Biochemist: A lone histidine shares this site on a VOC family protein with two tryptophans and several acidic residues.

The target is: MKISRRVVVFDASDIEAESSFWAGLLGGTVHRDDEWHSIVVDGEWVMGVQLAPNHVAPDWPTGPQQQQVHIDLHVDDLAAAGRRATELGGRQLQAPRRPADNPDGDEMYAVYASPAGHPFCFGVH

The starting minibinder, our first reference, is: GVEDLADELEDLGFDVSAQVSVSEKGNVVVFLKVYLEDNTPEEIRDTVLEIAERLAEENPEFEIQPPLWMMEKEDRVLILVTFYAKR

Predicted starting complex, target first:
Amino acid sequence: MKISRRVVVFDASDIEAESSFWAGLLGGTVHRDDEWHSIVVDGEWVMGVQLAPNHVAPDWPTGPQQQQVHIDLHVDDLAAAGRRATELGGRQLQAPRRPADNPDGDEMYAVYASPAGHPFCFGVH
Amino acid sequence: GVEDLADELEDLGFDVSAQVSVSEKGNVVVFLKVYLEDNTPEEIRDTVLEIAERLAEENPEFEIQPPLWMMEKEDRVLILVTFYAKR
């Protein structure tokens, strides 16, 4: 079997808000149809946003609508990445934290939601 | 150039619109929305591929990598064609 592409696809009821968020965060462009947006970064198609009119946002970490899958984005500066995500319409779910197995180390990850409520992480390189 | 793909489809009588992006590496990505009318989705994709292959032959600084991505909607197909810049 040959896999020619791997593209992450998010459901959203507001596909413009969701695709603008991911394109802004990744530094890409959005190609638009009324029911589907593609996100292209450096000439590579990396994400899609699919219209789901009945989409129900995950309620991480406590709600009945559990997260199923998320993306980790590794960045130089967690605080700067968080500010950028918030500017683009995301919401912080968890402030920067240290891993449990290294509680004296540096803060290594933070959790945000996209406009459609999809949780994802920033980590450091 | 390879960005003429949508115009060539339109000249053949397809109801098409396109969005084009060009990367810093020089890759050209063409996102096509093609209304079915009397065609099947497969017929449209085959025609798009034929034209894209010819455009790549005429512009040898580019190559394409079939198969083309296609998503079928009730009355249209969405097709994405990437012309990869050769170094």
């Amino acid at each position: 079997m040959k896999i020619s592409r791997r593209v992450v696809v998010f459901d959203a009821s507001d596909i413009e808000a969701e695709s603008s968020f991911w394109a802004g965060l990744l530094g890409g462009t959005v190609h638009r149809d009324d029911e589907w947006h593609s996100i292209v970064v450096d000439g590579e198609w990396v994400m899609g946003v699919q219209l789901a009119p009945n989409h129900v946002a995950p309620d991480w970490p406590t709600g009945p609508q559990q997260q199923q899958v998320h993306i980790d984005l590794h960045v130089d500066d967690l605080a700067a990445a968080g500010r950028r995500a918030t500017e683009l319409g995301g919401r912080q779910l968890q402030a920067p934290r240290r891993p449990a197995d290294n509680p004296d180390g540096d803060e290594m990850y933070a959790v945000y939601a996209s406009p459609a409520g999809h949780p994802f992480c920033f980590g450091v390189h | 150039g390879v960005e003429d793909l949508a115009d060539e489809l339109e000249d053949l009588g397809f109801d098409v619109s396109a969005q084009v992006s060009v990367s810093e590496k020089g890759n050209v990505v063409v996102f096509l929305k093609v209304y079915l009318e009397d065609n099947t989705p497969e017929e449209i994709r085959d025609t798009v591929l034929e034209i894209a292959e010819r455009l790549a032959e005429e512009n040898p600084e580019f190559e394409i990598q079939p198969p083309l991505w296609m998503m079928e909607k009730e009355d249209r197909v969405l097709i994405l064609v990437t012309f990869y810049a050769k170094r």

How is each mutation judged?

Structural biologist: Against the reference, meaning the best design so far. All structures are modelled, and the effects on binding are computed from them rather than measured.

Biochemist: What does F31W do in the binder's second strand?

Structural biologist: It is predicted to be deleterious. Binder Phe31 rests against target His31, Asp33 and Trp36. With tryptophan no reliable pose emerges, perhaps because the larger ring does not fit.

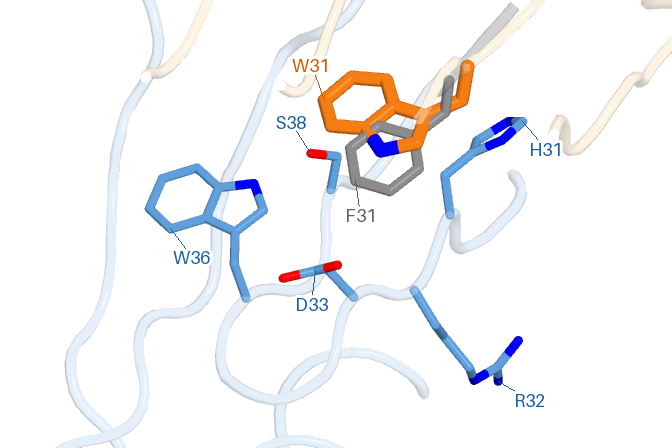
F31W is shown with the old side chain gray, the new one orange, and target residues including His31, Asp33 and Trp36 blue. Here and below, any dashes link polar atoms that lie close in one sampled model; a bond that most other predictions lack is treated as absent in the text.

Biochemist: And V20L+F31Y?

Structural biologist: The pair scores below the reference, with no dependable placement. First-strand Val20 only grazes target His31, so I suspect the tyrosine's added hydroxyl, but this trial cannot separate the mutations.

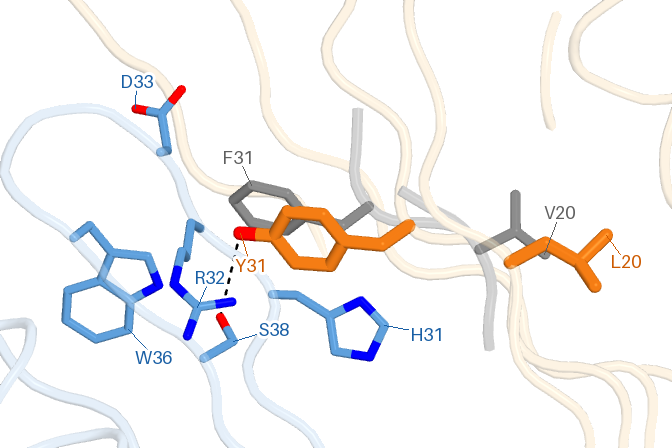
V20L+F31Y is shown with target His31, Asp33 and Trp36.

Biochemist: What about L78F, in the fourth strand?

Structural biologist: It is predicted to impair binding severely. Leu78 nestles against target Asp33 and Trp36, where a rigid ring may be too bulky. The variant's position is uncertain.

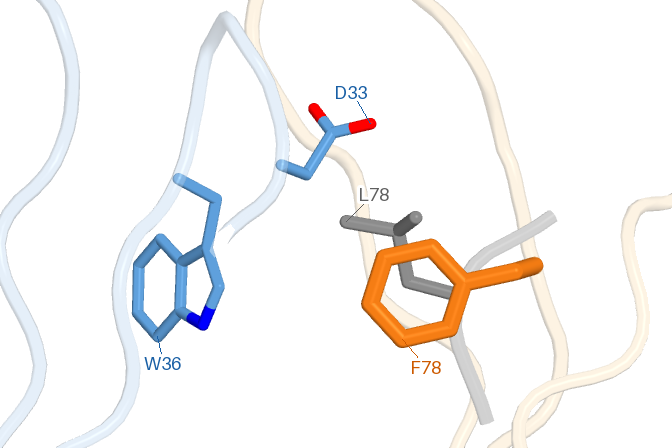
L78F is overlaid on the earlier pose beside target Asp33 and Trp36.

Biochemist: How does N27R fare, in the second strand?

Structural biologist: It is predicted to be beneficial and joins the reference. Asn27 touches target Gly43. Arginine keeps that contact and reaches target Glu44 with a salt bridge, which plausibly outweighs lost packing between binder Lys33 and target Asp33.

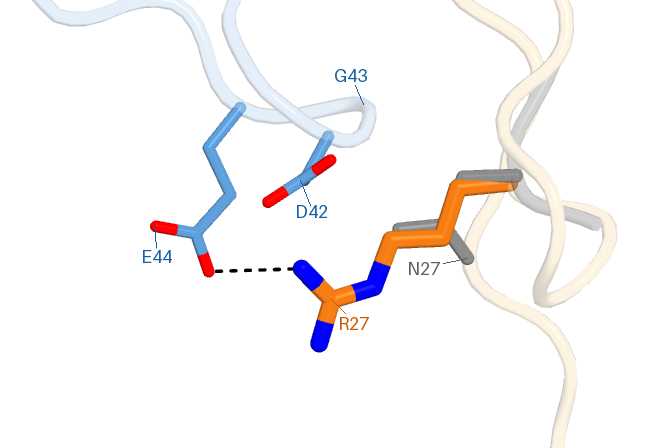
N27R appears with target Asp42, Gly43 and Glu44.

Biochemist: And W69R, in a binder loop?

Structural biologist: It is expected to be a much weaker binder. Trp69 lies against target Trp36 and Trp45. Arginine gives up that aromatic contact and finds no convincing pose.

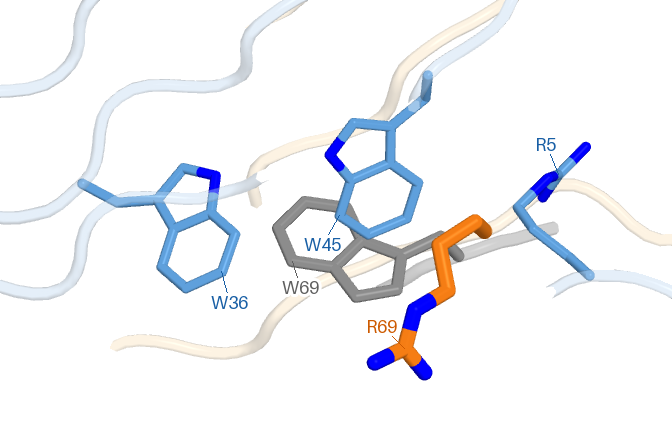
W69R is drawn with target Arg5, Trp36 and Trp45.

Biochemist: What happens with Q19L+S21N, in the first strand?

Structural biologist: It scores far below the reference. Gln19 hydrogen-bonds to the backbone of target Arg32, and Ser21 to target His31. Leucine's side chain cannot hydrogen-bond and asparagine has a different reach, so either could explain why the variant has no clear placement.

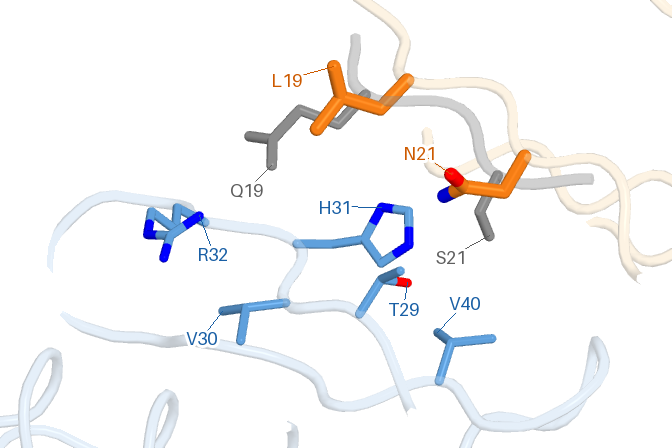
Q19L+S21N is shown with target Val30, His31 and Arg32.

Biochemist: And V20E+V29T?

Structural biologist: Together they are predicted to destabilize the complex. Position 20 still only brushes target His31. Second-strand Val29 sits against target Val40 and Gly43, whereas the more polar threonine merely skims target Arg5 and Gly43. Binder Phe31, Pro67 and Trp69 also lose contacts, although Thr82 gains a hydrogen bond. Looser packing is a plausible cause, with neither mutation isolated.

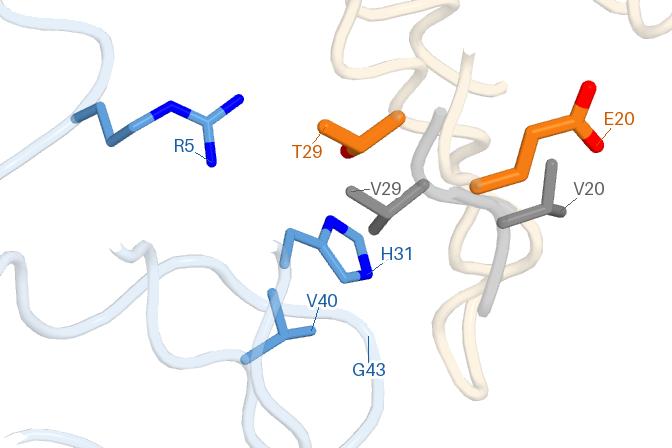
V20E+V29T appears with target Arg5, His31, Val40 and Gly43.

Biochemist: What does the loop mutation P67E do?

Structural biologist: It is predicted to be neutral, so proline stays. A backbone hydrogen bond to target Arg5 gives way to a salt bridge with it and a hydrogen bond to target Ser4. These may only repay the cost of stripping water from glutamate.

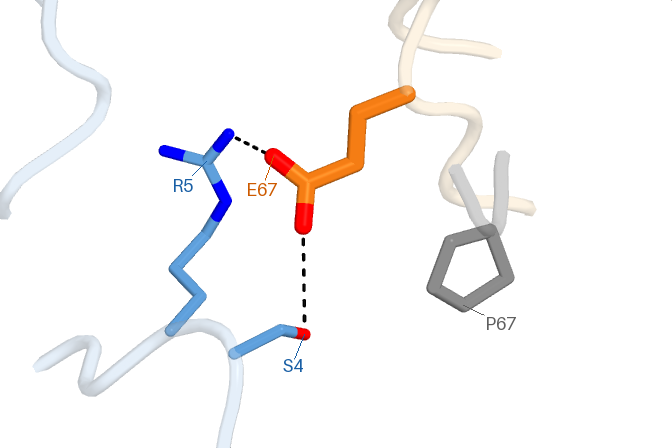
P67E is shown beside target Ser4 and Arg5, with the old binder overlaid on the new pose.

Biochemist: And W69K?

Structural biologist: It scores far above the reference and replaces it. Lysine leaves target Trp36, keeps Trp45 and adds Ser4 and Arg5. The binder shifts, bringing its Ser23 and Arg27 against target Asp42 and rearranging hydrogen bonds around target His31. That new seating may supply the gain. Charge alone cannot, given W69R, and the contacts do not explain why the two differ so much.

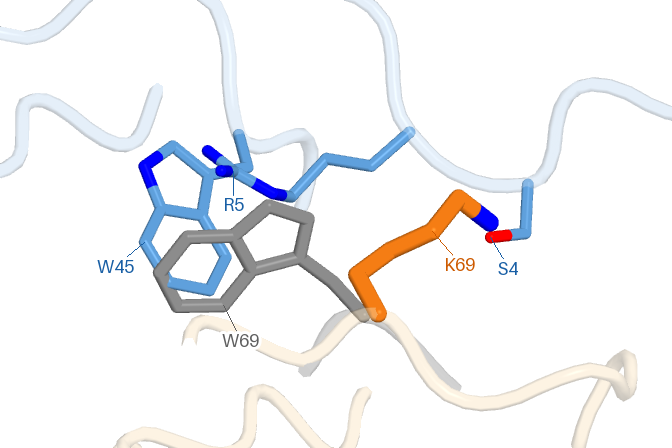
W69K is shown with target Ser4, Arg5 and Trp45, with the old binder overlaid on the new pose.

Biochemist: How about Q19E+K73R?

Structural biologist: The pair is predicted to improve binding, and both are carried forward. Glu19 touches and hydrogen-bonds to target His31, as glutamine does. Third-strand Lys73 pairs with target Asp33, while arginine bridges Asp33 and Glu35 and bonds to the Asp33 backbone. Its broad guanidinium group seems suited to this acidic patch, though Glu19 may contribute too.

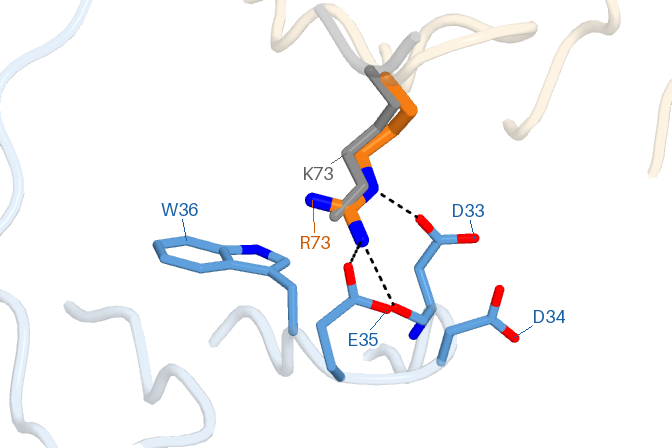
K73R is drawn with target Asp33, Asp34, Glu35 and Trp36.

Biochemist: What does F31H do in this pose?

Structural biologist: It is predicted to be strongly deleterious. Binder Phe31 now lies among target His31, Ser38, Val40 and Trp45. Histidine yields no trustworthy pose, and is probably too polar for this largely hydrophobic patch.

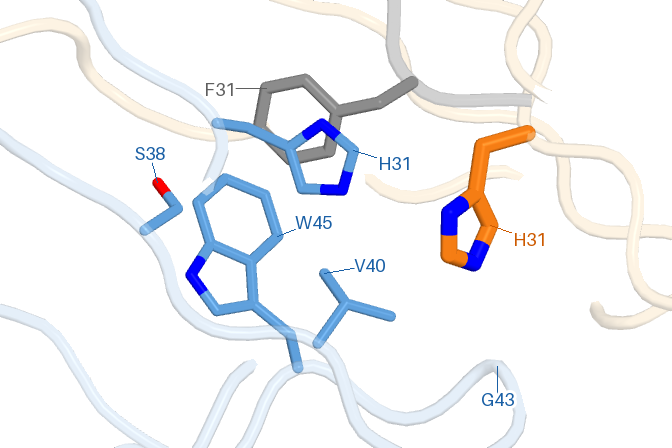
F31H is overlaid on the earlier pose with target His31, Ser38, Val40 and Trp45.

Biochemist: And K25M+L80F?

Structural biologist: That is expected to be a far weaker binder. In the loop, Met25 still touches target Asp42 but loses lysine's salt bridge. Fourth-strand Leu80 contacts target Val40, Glu44 and Trp45. Phe80 instead meets target His31, Ser38, Val40 and Trp45, while binder Phe31 loses all of those but His31. The rings seem to compete, although the lost charge may also matter.

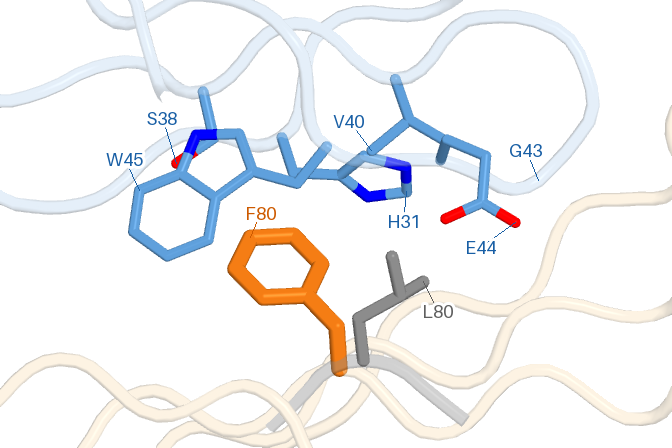
L80F appears with target His31, Ser38, Val40 and Trp45.

Biochemist: What about K69F+R76Y?

Structural biologist: It is predicted to destabilize the complex greatly. Lys69 lies along target Arg5 and Trp45, and fourth-strand Arg76 forms salt bridges with target Asp33 and Asp34. Replacing both flexible cations with rings leaves the pose unresolved, and either could be responsible.

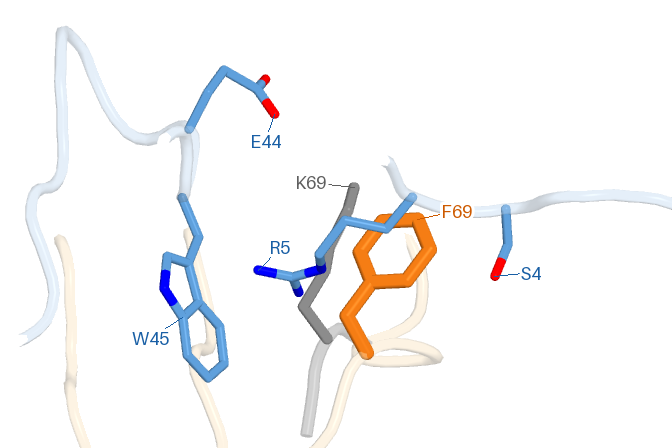
K69F is shown with target Ser4, Arg5, Glu44 and Trp45.

Biochemist: And S23Y, in the first strand?

Structural biologist: It scores far below the reference. Ser23 makes a close hydrogen bond with target Asp42, probably leaving little room for tyrosine. The variant cannot be placed reliably.

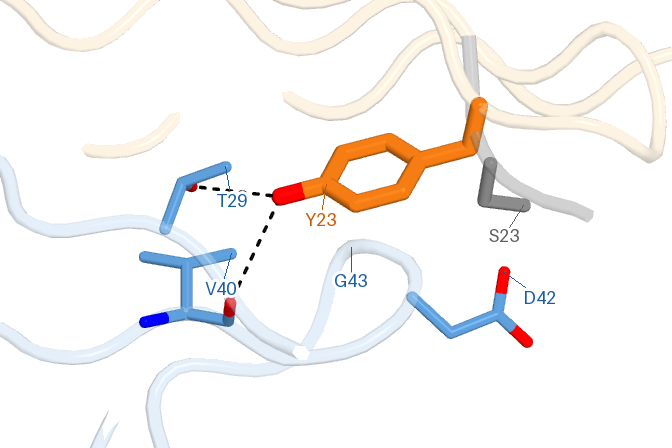
S23Y is drawn with target Val40, Asp42 and Gly43.

Biochemist: How does F31D fare?

Structural biologist: It is predicted to impair binding sharply, with no credible pose. Aspartate removes the ring that covers target Val40 and Trp45, and burying a charge there is likely costly.

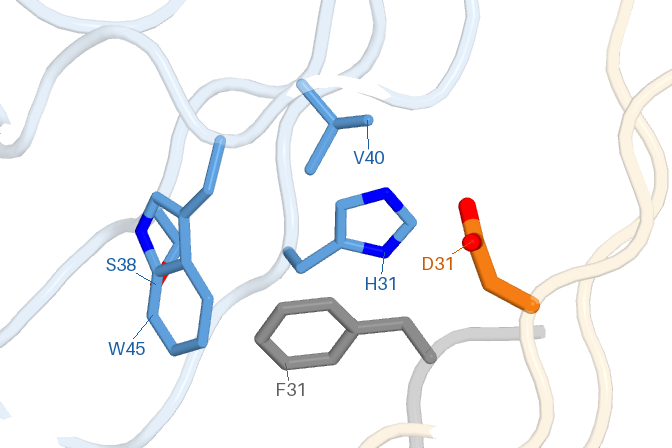
F31D is overlaid on the earlier pose with target His31, Ser38, Val40 and Trp45.

Biochemist: What about K25S?

Structural biologist: It scores level with the reference, so lysine stays. Serine replaces the salt bridge to target Asp42 with a hydrogen bond. The charge therefore looks dispensable, which casts suspicion on L80F in the earlier pair, though methionine's side chain offers no comparable bond.

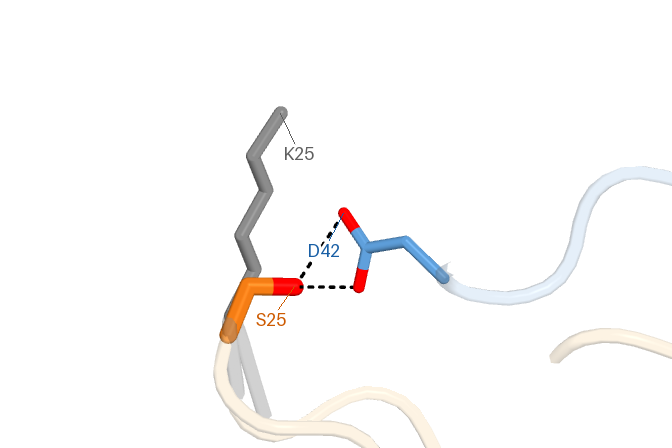
K25S appears beside target Asp42.

Biochemist: And M70T, in the third strand?

Structural biologist: It is predicted to be neutral and is not kept. Both residues bond to target Arg5 through their own backbone, so the side chain probably matters little.

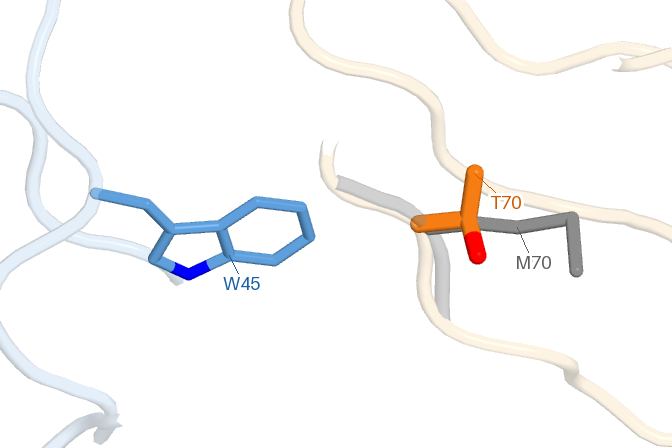
M70T is shown with target Trp45.

Biochemist: What does E19H+R76H do?

Structural biologist: Predicted binding is about unchanged, and the reference stands. His19 touches target His31 without the hydrogen bond. His76 trades salt bridges with target Asp33 and Asp34 for packing and a hydrogen bond with Asp33, which may partly compensate.

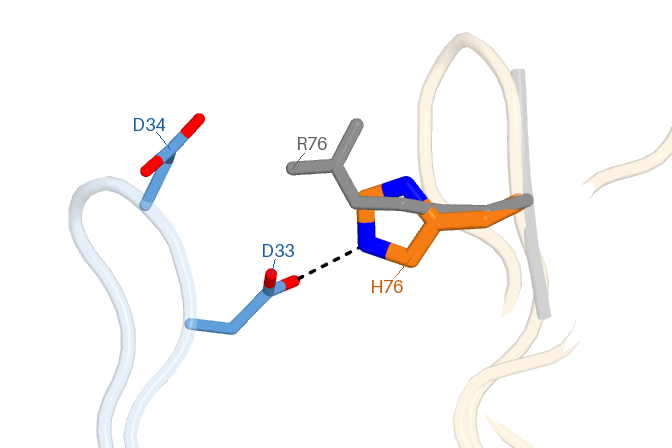
R76H is drawn with target Asp33 and Asp34.

Biochemist: And R76K?

Structural biologist: It is also predicted to be neutral, so arginine remains. Lysine keeps the salt bridge to target Asp33 but not Asp34, suggesting that the latter adds little.

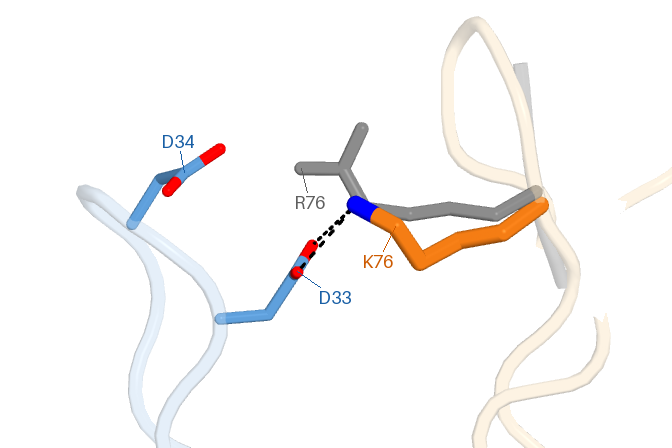
R76K appears with target Asp33 and Asp34.

Biochemist: Which design is best overall?

Structural biologist: The one carrying Q19E+N27R+W69K+K73R, which is expected to be a much stronger binder than the start and has a confidently modelled interface.

Its sequence is: GVEDLADELEDLGFDVSAEVSVSEKGRVVVFLKVYLEDNTPEEIRDTVLEIAERLAEENPEFEIQPPLKMMEREDRVLILVTFYAKR

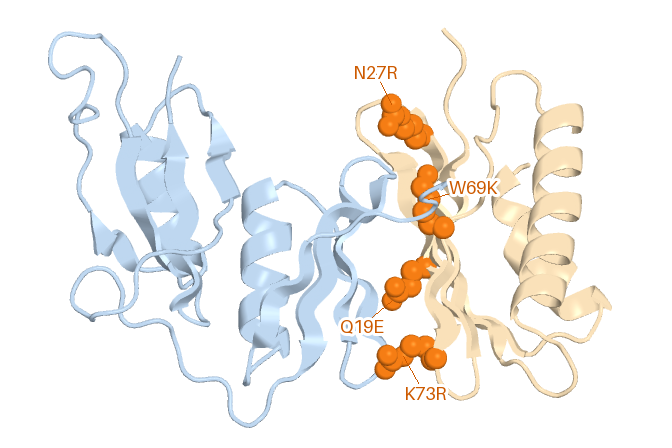
The final complex has the target pale blue, the binder pale orange and the side chains of Q19E+N27R+W69K+K73R as orange spheres.

Biochemist: So what does this target want from a binder?

Structural biologist: The predictions favor a hydrophobic centre with a polar, largely positive rim. In the centre, binder Phe31 and Leu80 cover target Val40 and Trp45, flanked by binder Val29 and Leu78. At the rim, they favor Arg27 facing target Asp42 and Glu44, a small hydrogen-bonding Ser23, and specifically lysine at 69 beside target Trp45. Arg73 facing target Asp33 and Glu35 is favored together with Glu19 at target His31. Binder positions 25, 67, 70 and 76 tolerate some polar alternatives.

They argue against replacing Phe31 with anything larger or more polar, putting arginine at 69, or adding aromatic bulk at 23, 78 and probably 80.